Reshaping a nanobody against a DUF6922 protein

The target is a bacterial DUF6922 domain-containing protein, or possibly one domain of it: MLNNFRTLFWDIDTKKFRPKKFPKYTIERLLEFGDLTSLKWLEKTFSKHKIYNIAKKSRALSKKSKIFAKVRYGH

The starting binder is a nanobody of 117 residues: QVQLQESGGGLVQPGGSLRLSCAASGFTVSDYLMRWYRQAPGEEREFVAFIAALLGTTNYADSVKGRFTISRDNGKNTLYLQMNSLKPEDTAVYFCVAERFGSPDSWGQGTQVTVSS

Backbone model:
Amino acid sequence: MLNNFRTLFWDIDTKKFRPKKFPKYTIERLLEFGDLTSLKWLEKTFSKHKIYNIAKKSRALSKKSKIFAKVRYGH
Amino acid sequence: QVQLQESGGGLVQPGGSLRLSCAASGFTVSDYLMRWYRQAPGEEREFVAFIAALLGTTNYADSVKGRFTISRDNGKNTLYLQMNSLKPEDTAVYFCVAERFGSPDSWGQGTQVTVSS
């Protein structure tokens, strides 16, 4: 579990990071930088509604990531 | 079996350019978070750049931003690092790294870049 998230968050020190404890940061990071496997994990961990609401309001996500989230979750 | 082979390193004068290549086999580079790291003698490994698997979003260490460009060619299954305006401080062994969520990292053997007069 820890190895999974250290790999995706290499550009910051994530040794003490607990992904489920920080849903907004986790959702934003995986939408921006994730692979298909990490997105499947994200969707099992958080509802698609929560993912979309966080993505919609995010100031940290790129325009490309916001469009991706709208297409994938904006139903 | 995942394998990574770096090439393109060498000796270059300050202000010069090099393009590093990382040929991948056993996987598709666009399925992985691809990274470049570097390590100078006696120093810890330093993050240089990554390109995200799904959306291809790039990110750079502040020390190389504006000078280095990470890219990939999915048709050749190859990762690149274009290094411009090279400085002596960029001297290091450069490593290609393939990372996927839930899997151990895969590292290349490294390619030496030396920036010196």

The site centres on the target's helical Phe33 and the loop residues Gly34 and Asp35. The nanobody's second binding loop, CDR2, covers this stretch and reaches the target helix carrying Lys64, Ser65 and Phe68. Its third loop, CDR3, meets a patch that includes target Phe5, Thr37 and Trp41, while CDR1 touches target Thr7.

All structures and outcomes here are computed predictions, plausible but untested by experiment. Numbering is sequential along each chain and follows no antibody scheme. Each variant makes replacements in the current lead, the best nanobody so far.

Does predicted binding rise after Ala52Phe, which enlarges a CDR2 residue resting against target Phe33? No, it falls. The variant has no reliable modelled placement on the target, so its contacts are unknown, but a ring may be too large for the space a methyl group fills.

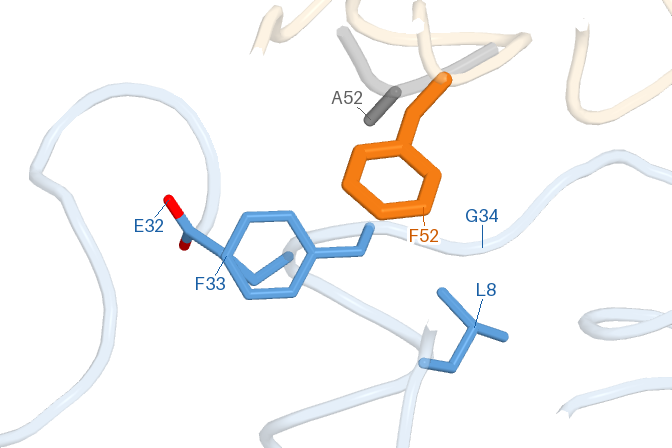
Ala52Phe, with the old side chain in gray, the new one in orange, and target Leu8, Glu32, Phe33 and Gly34 in blue. Throughout, dashed lines are the polar contacts of just the one model drawn; a bond that most other predictions lack is treated as absent in the text.

In CDR2, Phe50 touches target Phe33, while Leu54 lies against target Leu39 and Phe68 and makes a backbone-to-backbone hydrogen bond with Gly34. Does Phe50Tyr with Leu54Pro improve binding, or is it a liability? It is a predicted liability, and no clear binding arrangement emerges. Proline restricts the backbone and lacks an amide hydrogen, which could upset the Gly34 bond, though the tyrosine may also contribute.

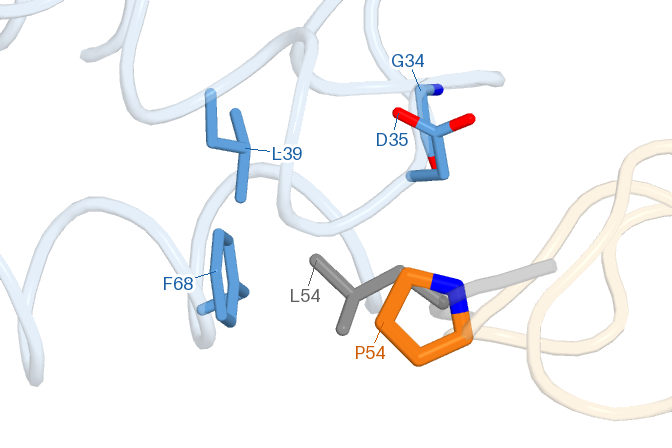
Leu54Pro laid onto the earlier design's pose, beside target Gly34, Asp35, Leu39 and Phe68.

What is the expected effect of Thr57Asn, at a CDR2 residue that touches target Glu32 and Phe33 and hydrogen-bonds to the Glu32 backbone? It is expected to enhance binding greatly, and this variant becomes the current lead. Asn57 keeps those contacts and adds a hydrogen bond to target Ser65, probably because its amide reaches farther than threonine's hydroxyl. Elsewhere, binder Leu33 gains contact with target Phe5, and binder Leu55 stops packing against target Lys64.

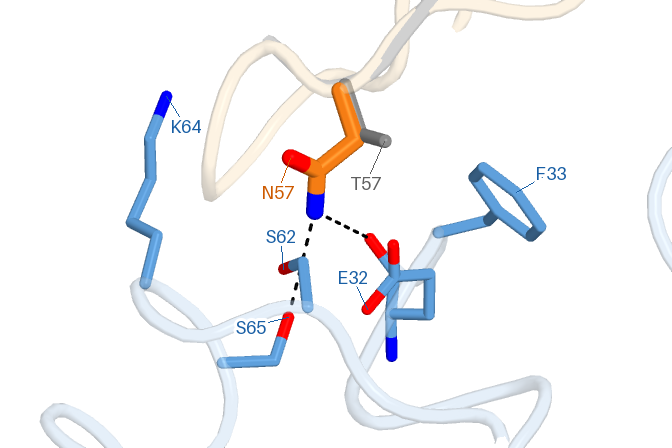
Thr57Asn with target Glu32, Phe33, Ser62, Lys64 and Ser65.

Arg35 in CDR1 leans on target Thr7 and hydrogen-bonds to it, and binder Ala52 meets target Phe33. Does a variant with Arg35Lys and Ala52Phe retain less affinity than the current lead? Yes, it is predicted to retain far less. Lys35 keeps only the hydrogen bond. Phe52 reaches target Thr7, Leu8, Trp10 and Phe33, but binder Phe50 loses Phe33 and binder Asn57 loses its bond to Ser65. The new ring seems to gain contacts at its neighbours' expense.

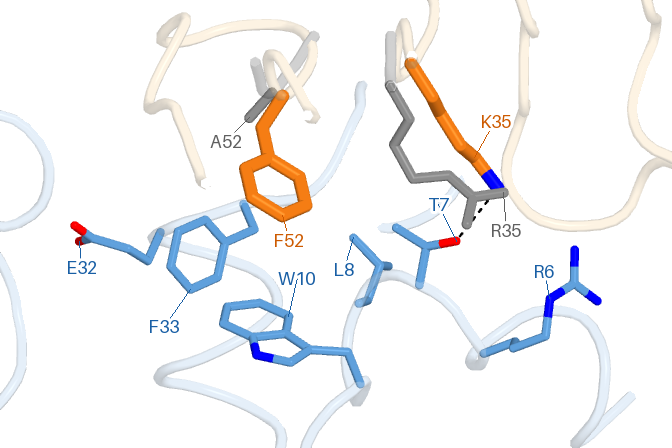
Ala52Phe and Arg35Lys with target Thr7, Leu8, Trp10 and Phe33.

Does Ala52Tyr, at that same contact with target Phe33, give the target a stronger partner? No, a much weaker one is predicted, with no dependable pose. A hydroxyl presumably does nothing to relieve the bulk of the ring.

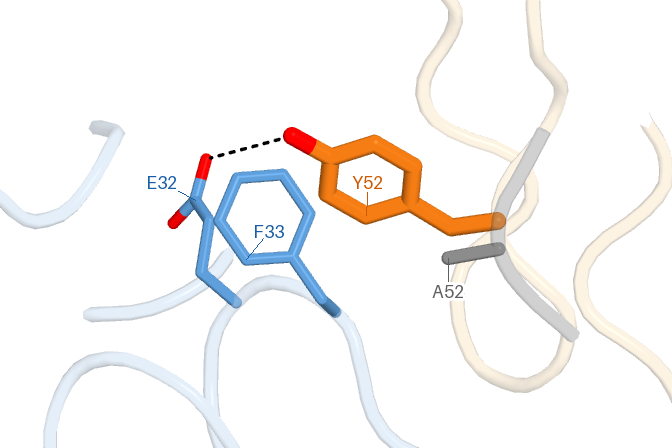
Ala52Tyr beside target Glu32 and Phe33.

Leu55 in CDR2 sits against target Ser65 and Phe68, and its backbone hydrogen-bonds to Lys64. Does binding rise after Leu55His? No, modelled binding falls sharply, and the nanobody's placement becomes uncertain. A polar imidazole probably suits the nonpolar Phe68 ring less well than leucine does.

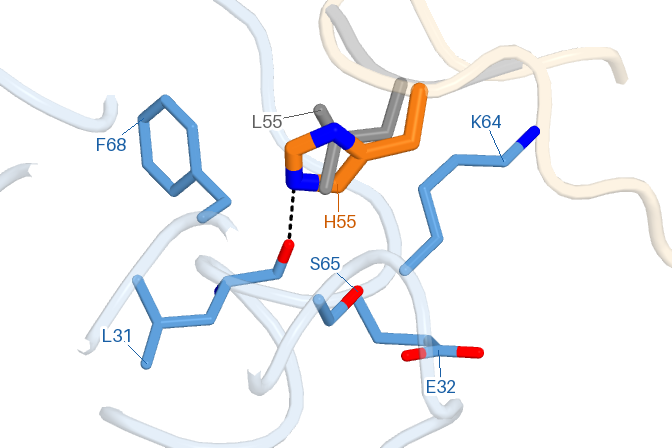
Leu55His with target Leu31, Glu32, Lys64, Ser65 and Phe68.

Within CDR2, Ala52 touches target Phe33, Leu54 meets target Gly34 and Phe68, and Asn59 rests on target Trp10. Do Ala52Phe, Leu54His and Asn59Val together help or hinder? They are a large predicted liability, leaving no trustworthy complex to inspect. The ring at position 52 could be enough to explain this, so the other replacements cannot be judged.

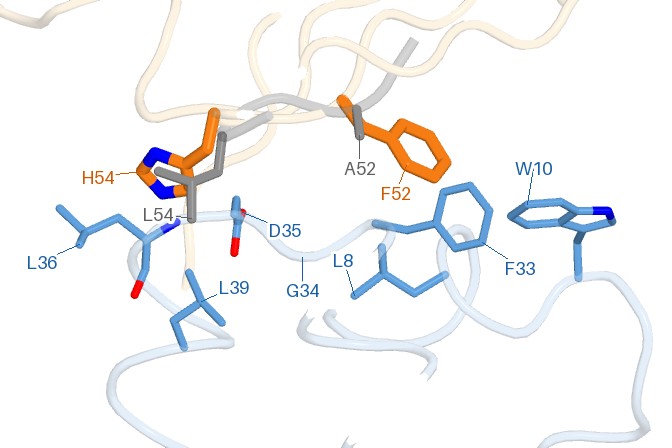
Leu54His and Ala52Phe with target Trp10, Phe33, Gly34 and Leu39.

What should we expect from Leu55His with Asn59Val, which alter the contacts with target Ser65 and Phe68 and with target Trp10, respectively? They are expected to diminish binding greatly, and the pose is unresolved. His55 is costly by itself, and valine evidently does not rescue it.

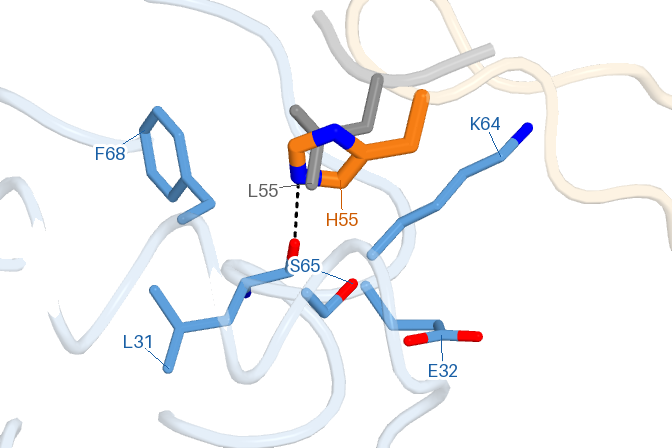
Leu55His near target Leu31, Glu32, Ser65 and Phe68.

Binder Arg35 holds target Thr7. In CDR3, Glu99 touches target Phe5 and hydrogen-bonds to Thr7 and the Arg6 backbone, while Arg100 only grazes target Asn4, Phe5, Asp35 and Thr37. Does a variant with Arg35Lys, Glu99Asn and Arg100Tyr retain less affinity than the current lead? No, it is predicted to hold more, and all three replacements carry forward.

Lys35 keeps both the packing and the bond to Thr7, Asn99 trades the glutamate's contacts for a hydrogen bond to the target's Asn4 backbone, and Tyr100 stays at the fringe. These contacts do not readily explain the gain, and no replacement can be credited alone.

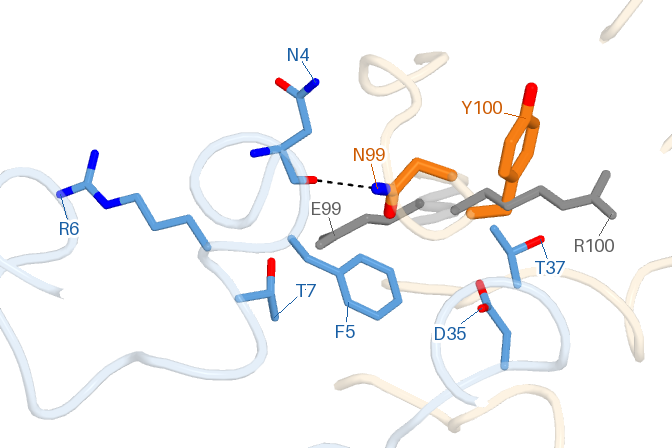
Glu99Asn and Arg100Tyr with target Asn4, Phe5, Arg6, Thr7, Asp35 and Thr37.

Phe101 in CDR3 nestles among target Met1, Phe5, Thr37, Ser38 and Trp41. Its backbone hydrogen-bonds to target Asp35, as that of Gly102 does to target Asn4. Do Phe101Ile and Gly102Asn make a stronger partner? No, a far weaker one is predicted. Ile101 touches only Thr37, Asn102 merely brushes target Asn3, and binder Leu54 loses its backbone bond to Gly34. Isoleucine probably cannot fill the ring's space, and losing glycine's flexibility may add to the cost.

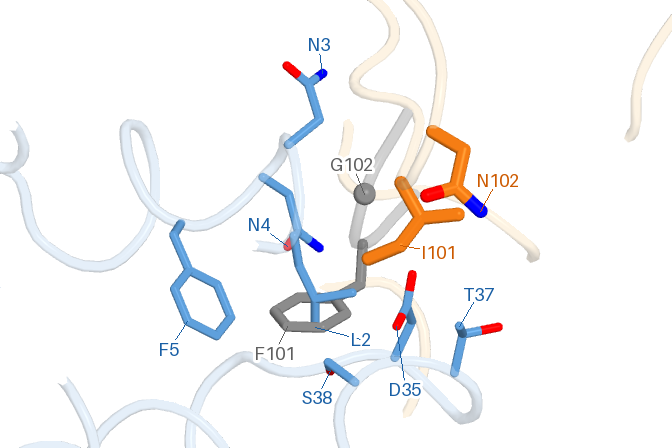
Phe101Ile and Gly102Asn with target Asn3, Asn4, Phe5, Asp35, Thr37 and Ser38.

Does binding rise after Leu55Ile and Phe101Ile, which change the residues facing target Phe68 and the target's Phe5 and Trp41 patch? No, computed binding falls steeply, without a settled pose. The missing aromatic ring is again a suspect, although branching next to the backbone at position 55 may also fit poorly.

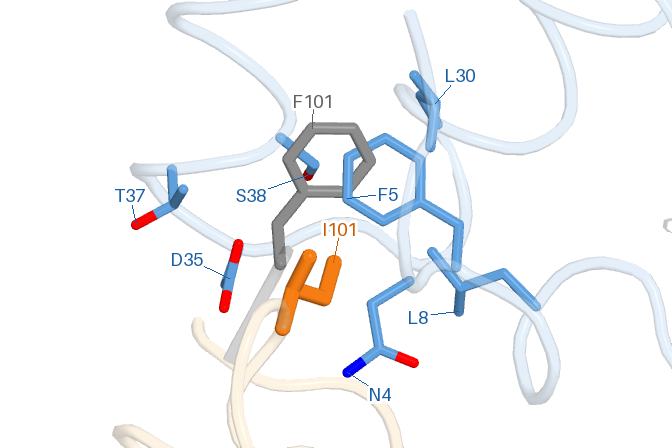
Phe101Ile with target Asn4, Phe5, Asp35, Thr37 and Ser38.

Binder Ala52 still rests on target Phe33. In the current lead, with its altered CDR3, does Ala52Phe improve binding or is it a liability? It is a severe predicted liability, with no credible placement. Changes in the other loops apparently create no room here.

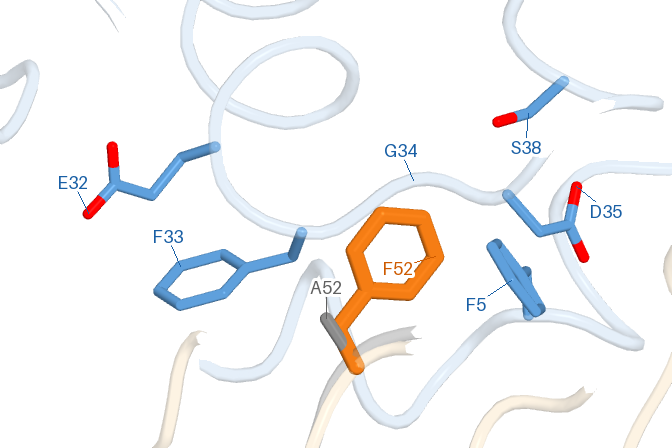
Ala52Phe laid onto the earlier design's pose, near target Glu32, Phe33, Gly34 and Asp35.

In CDR3, Asn99 hydrogen-bonds to the target's Asn4 backbone, and Asp105 has no lasting contact with the target. What is the expected effect of Asn99Gln with Asp105Glu? They are expected to enhance binding, and the variant becomes the current lead. Gln99 keeps the bond and adds packing against target Phe5, while Glu105 just reaches target Thr7. Each side chain grows by a methylene and keeps its chemistry, so extra reach in either or both is a plausible cause.

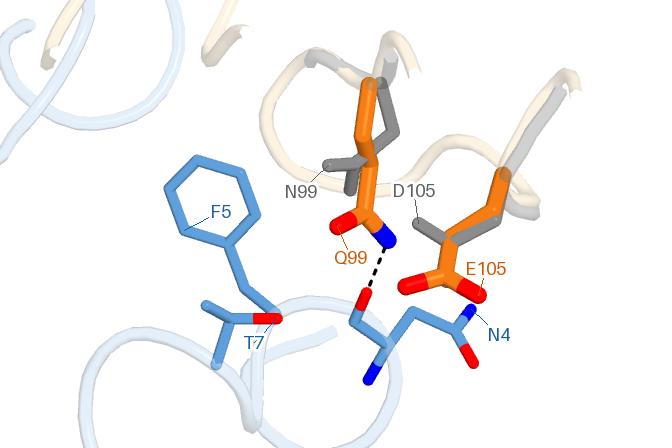
Asn99Gln and Asp105Glu with target Asn4, Phe5 and Thr7.

Binder Ala52 meets target Phe33, Leu55 lies on target Ser65 and Phe68, and Tyr100 skims target Phe5, Asp35 and Thr37. Does a variant with Ala52Phe, Leu55His and Tyr100Arg retain less affinity? Yes, far less is predicted.

Phe52 touches target Leu8 and Phe33, and Arg100 stays peripheral. His55 contacts target Glu32 and Phe68 and hydrogen-bonds to Ser65 and the Leu31 backbone, but the Lys64 bond is gone. In CDR1, Leu33 loses target Phe5 and Leu8, and Lys35 loses its packing against target Thr7. The new CDR2 contacts may come at the price of unseating CDR1.

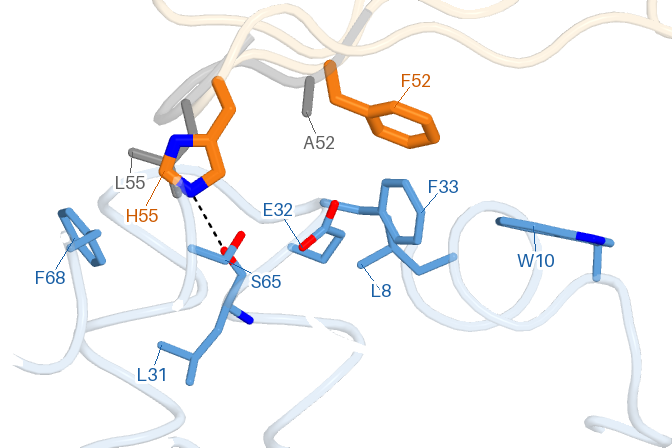
Leu55His and Ala52Phe with target Leu8, Leu31, Glu32, Phe33, Ser65 and Phe68.

Asp31 in CDR1 lightly touches target Asp35. In CDR2, Leu54 engages target Gly34, Asp35 and Phe68, and Asn57 bridges target Glu32 and Ser65. Do Asp31Phe, Leu54Arg and Asn57Ser give the target a stronger partner? No, the prediction is a much weaker one, with uncertain geometry. Serine may be too short for the bridge, and charged arginine may sit badly against Phe68, but the effects cannot be separated.

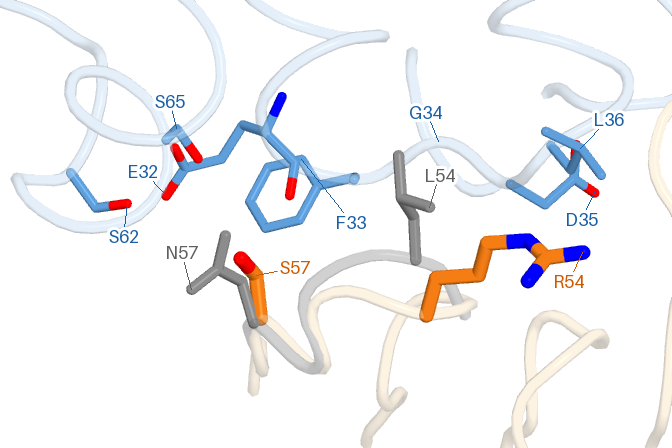
Leu54Arg and Asn57Ser laid onto the earlier design's pose, with target Glu32, Phe33, Gly34, Asp35 and Ser65.

With Gln99 and Glu105 in place, does binding rise after Ala52Phe, at the contact with target Phe33? No, predicted binding drops a long way, and no convincing pose appears. Crowding remains the simplest inference.

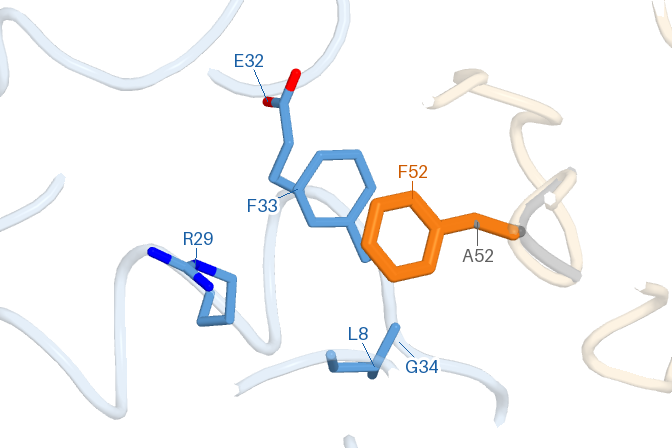
Ala52Phe laid onto the earlier design's pose, beside target Leu8, Arg29, Glu32, Phe33 and Gly34.

The best design overall carries Arg35Lys, Thr57Asn, Glu99Gln, Arg100Tyr and Asp105Glu. It has a confidently modelled interface and is predicted to bind far better than the starting nanobody.

Its sequence is: QVQLQESGGGLVQPGGSLRLSCAASGFTVSDYLMKWYRQAPGEEREFVAFIAALLGNTNYADSVKGRFTISRDNGKNTLYLQMNSLKPEDTAVYFCVAQYFGSPESWGQGTQVTVSS

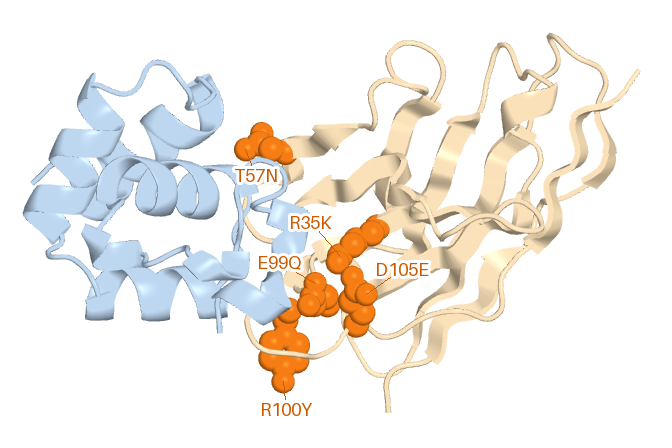
The whole final complex, with the target in pale blue, the binder in pale orange, and side chains that differ from the start as orange spheres.

For this target, the predictions favor a CDR2 that fits closely around target Phe33. That means aromatic Phe50 beside small Ala52, leucines at 54 and 55 against target Phe68, and intact backbone bonds to target Gly34 and Lys64. Binder Asn57, linking the target's Glu32 backbone to Ser65, is the only predicted gain traced to an individual replacement.

In CDR3, they favor aromatic Phe101 in the patch around target Phe5 and Trp41, followed by glycine. A neutral amide at binder position 99 reaching the target's Asn4 backbone also looks useful, as does Lys35 on target Thr7, though these, like Tyr100 and Glu105, are supported only in combinations.

The predictions argue against aromatic rings at binder position 52 and histidine at 55. Less directly, they disfavor isoleucine at 101 and proline, histidine or arginine at 54. Added contacts appear to pay only when the neighbouring ones largely survive.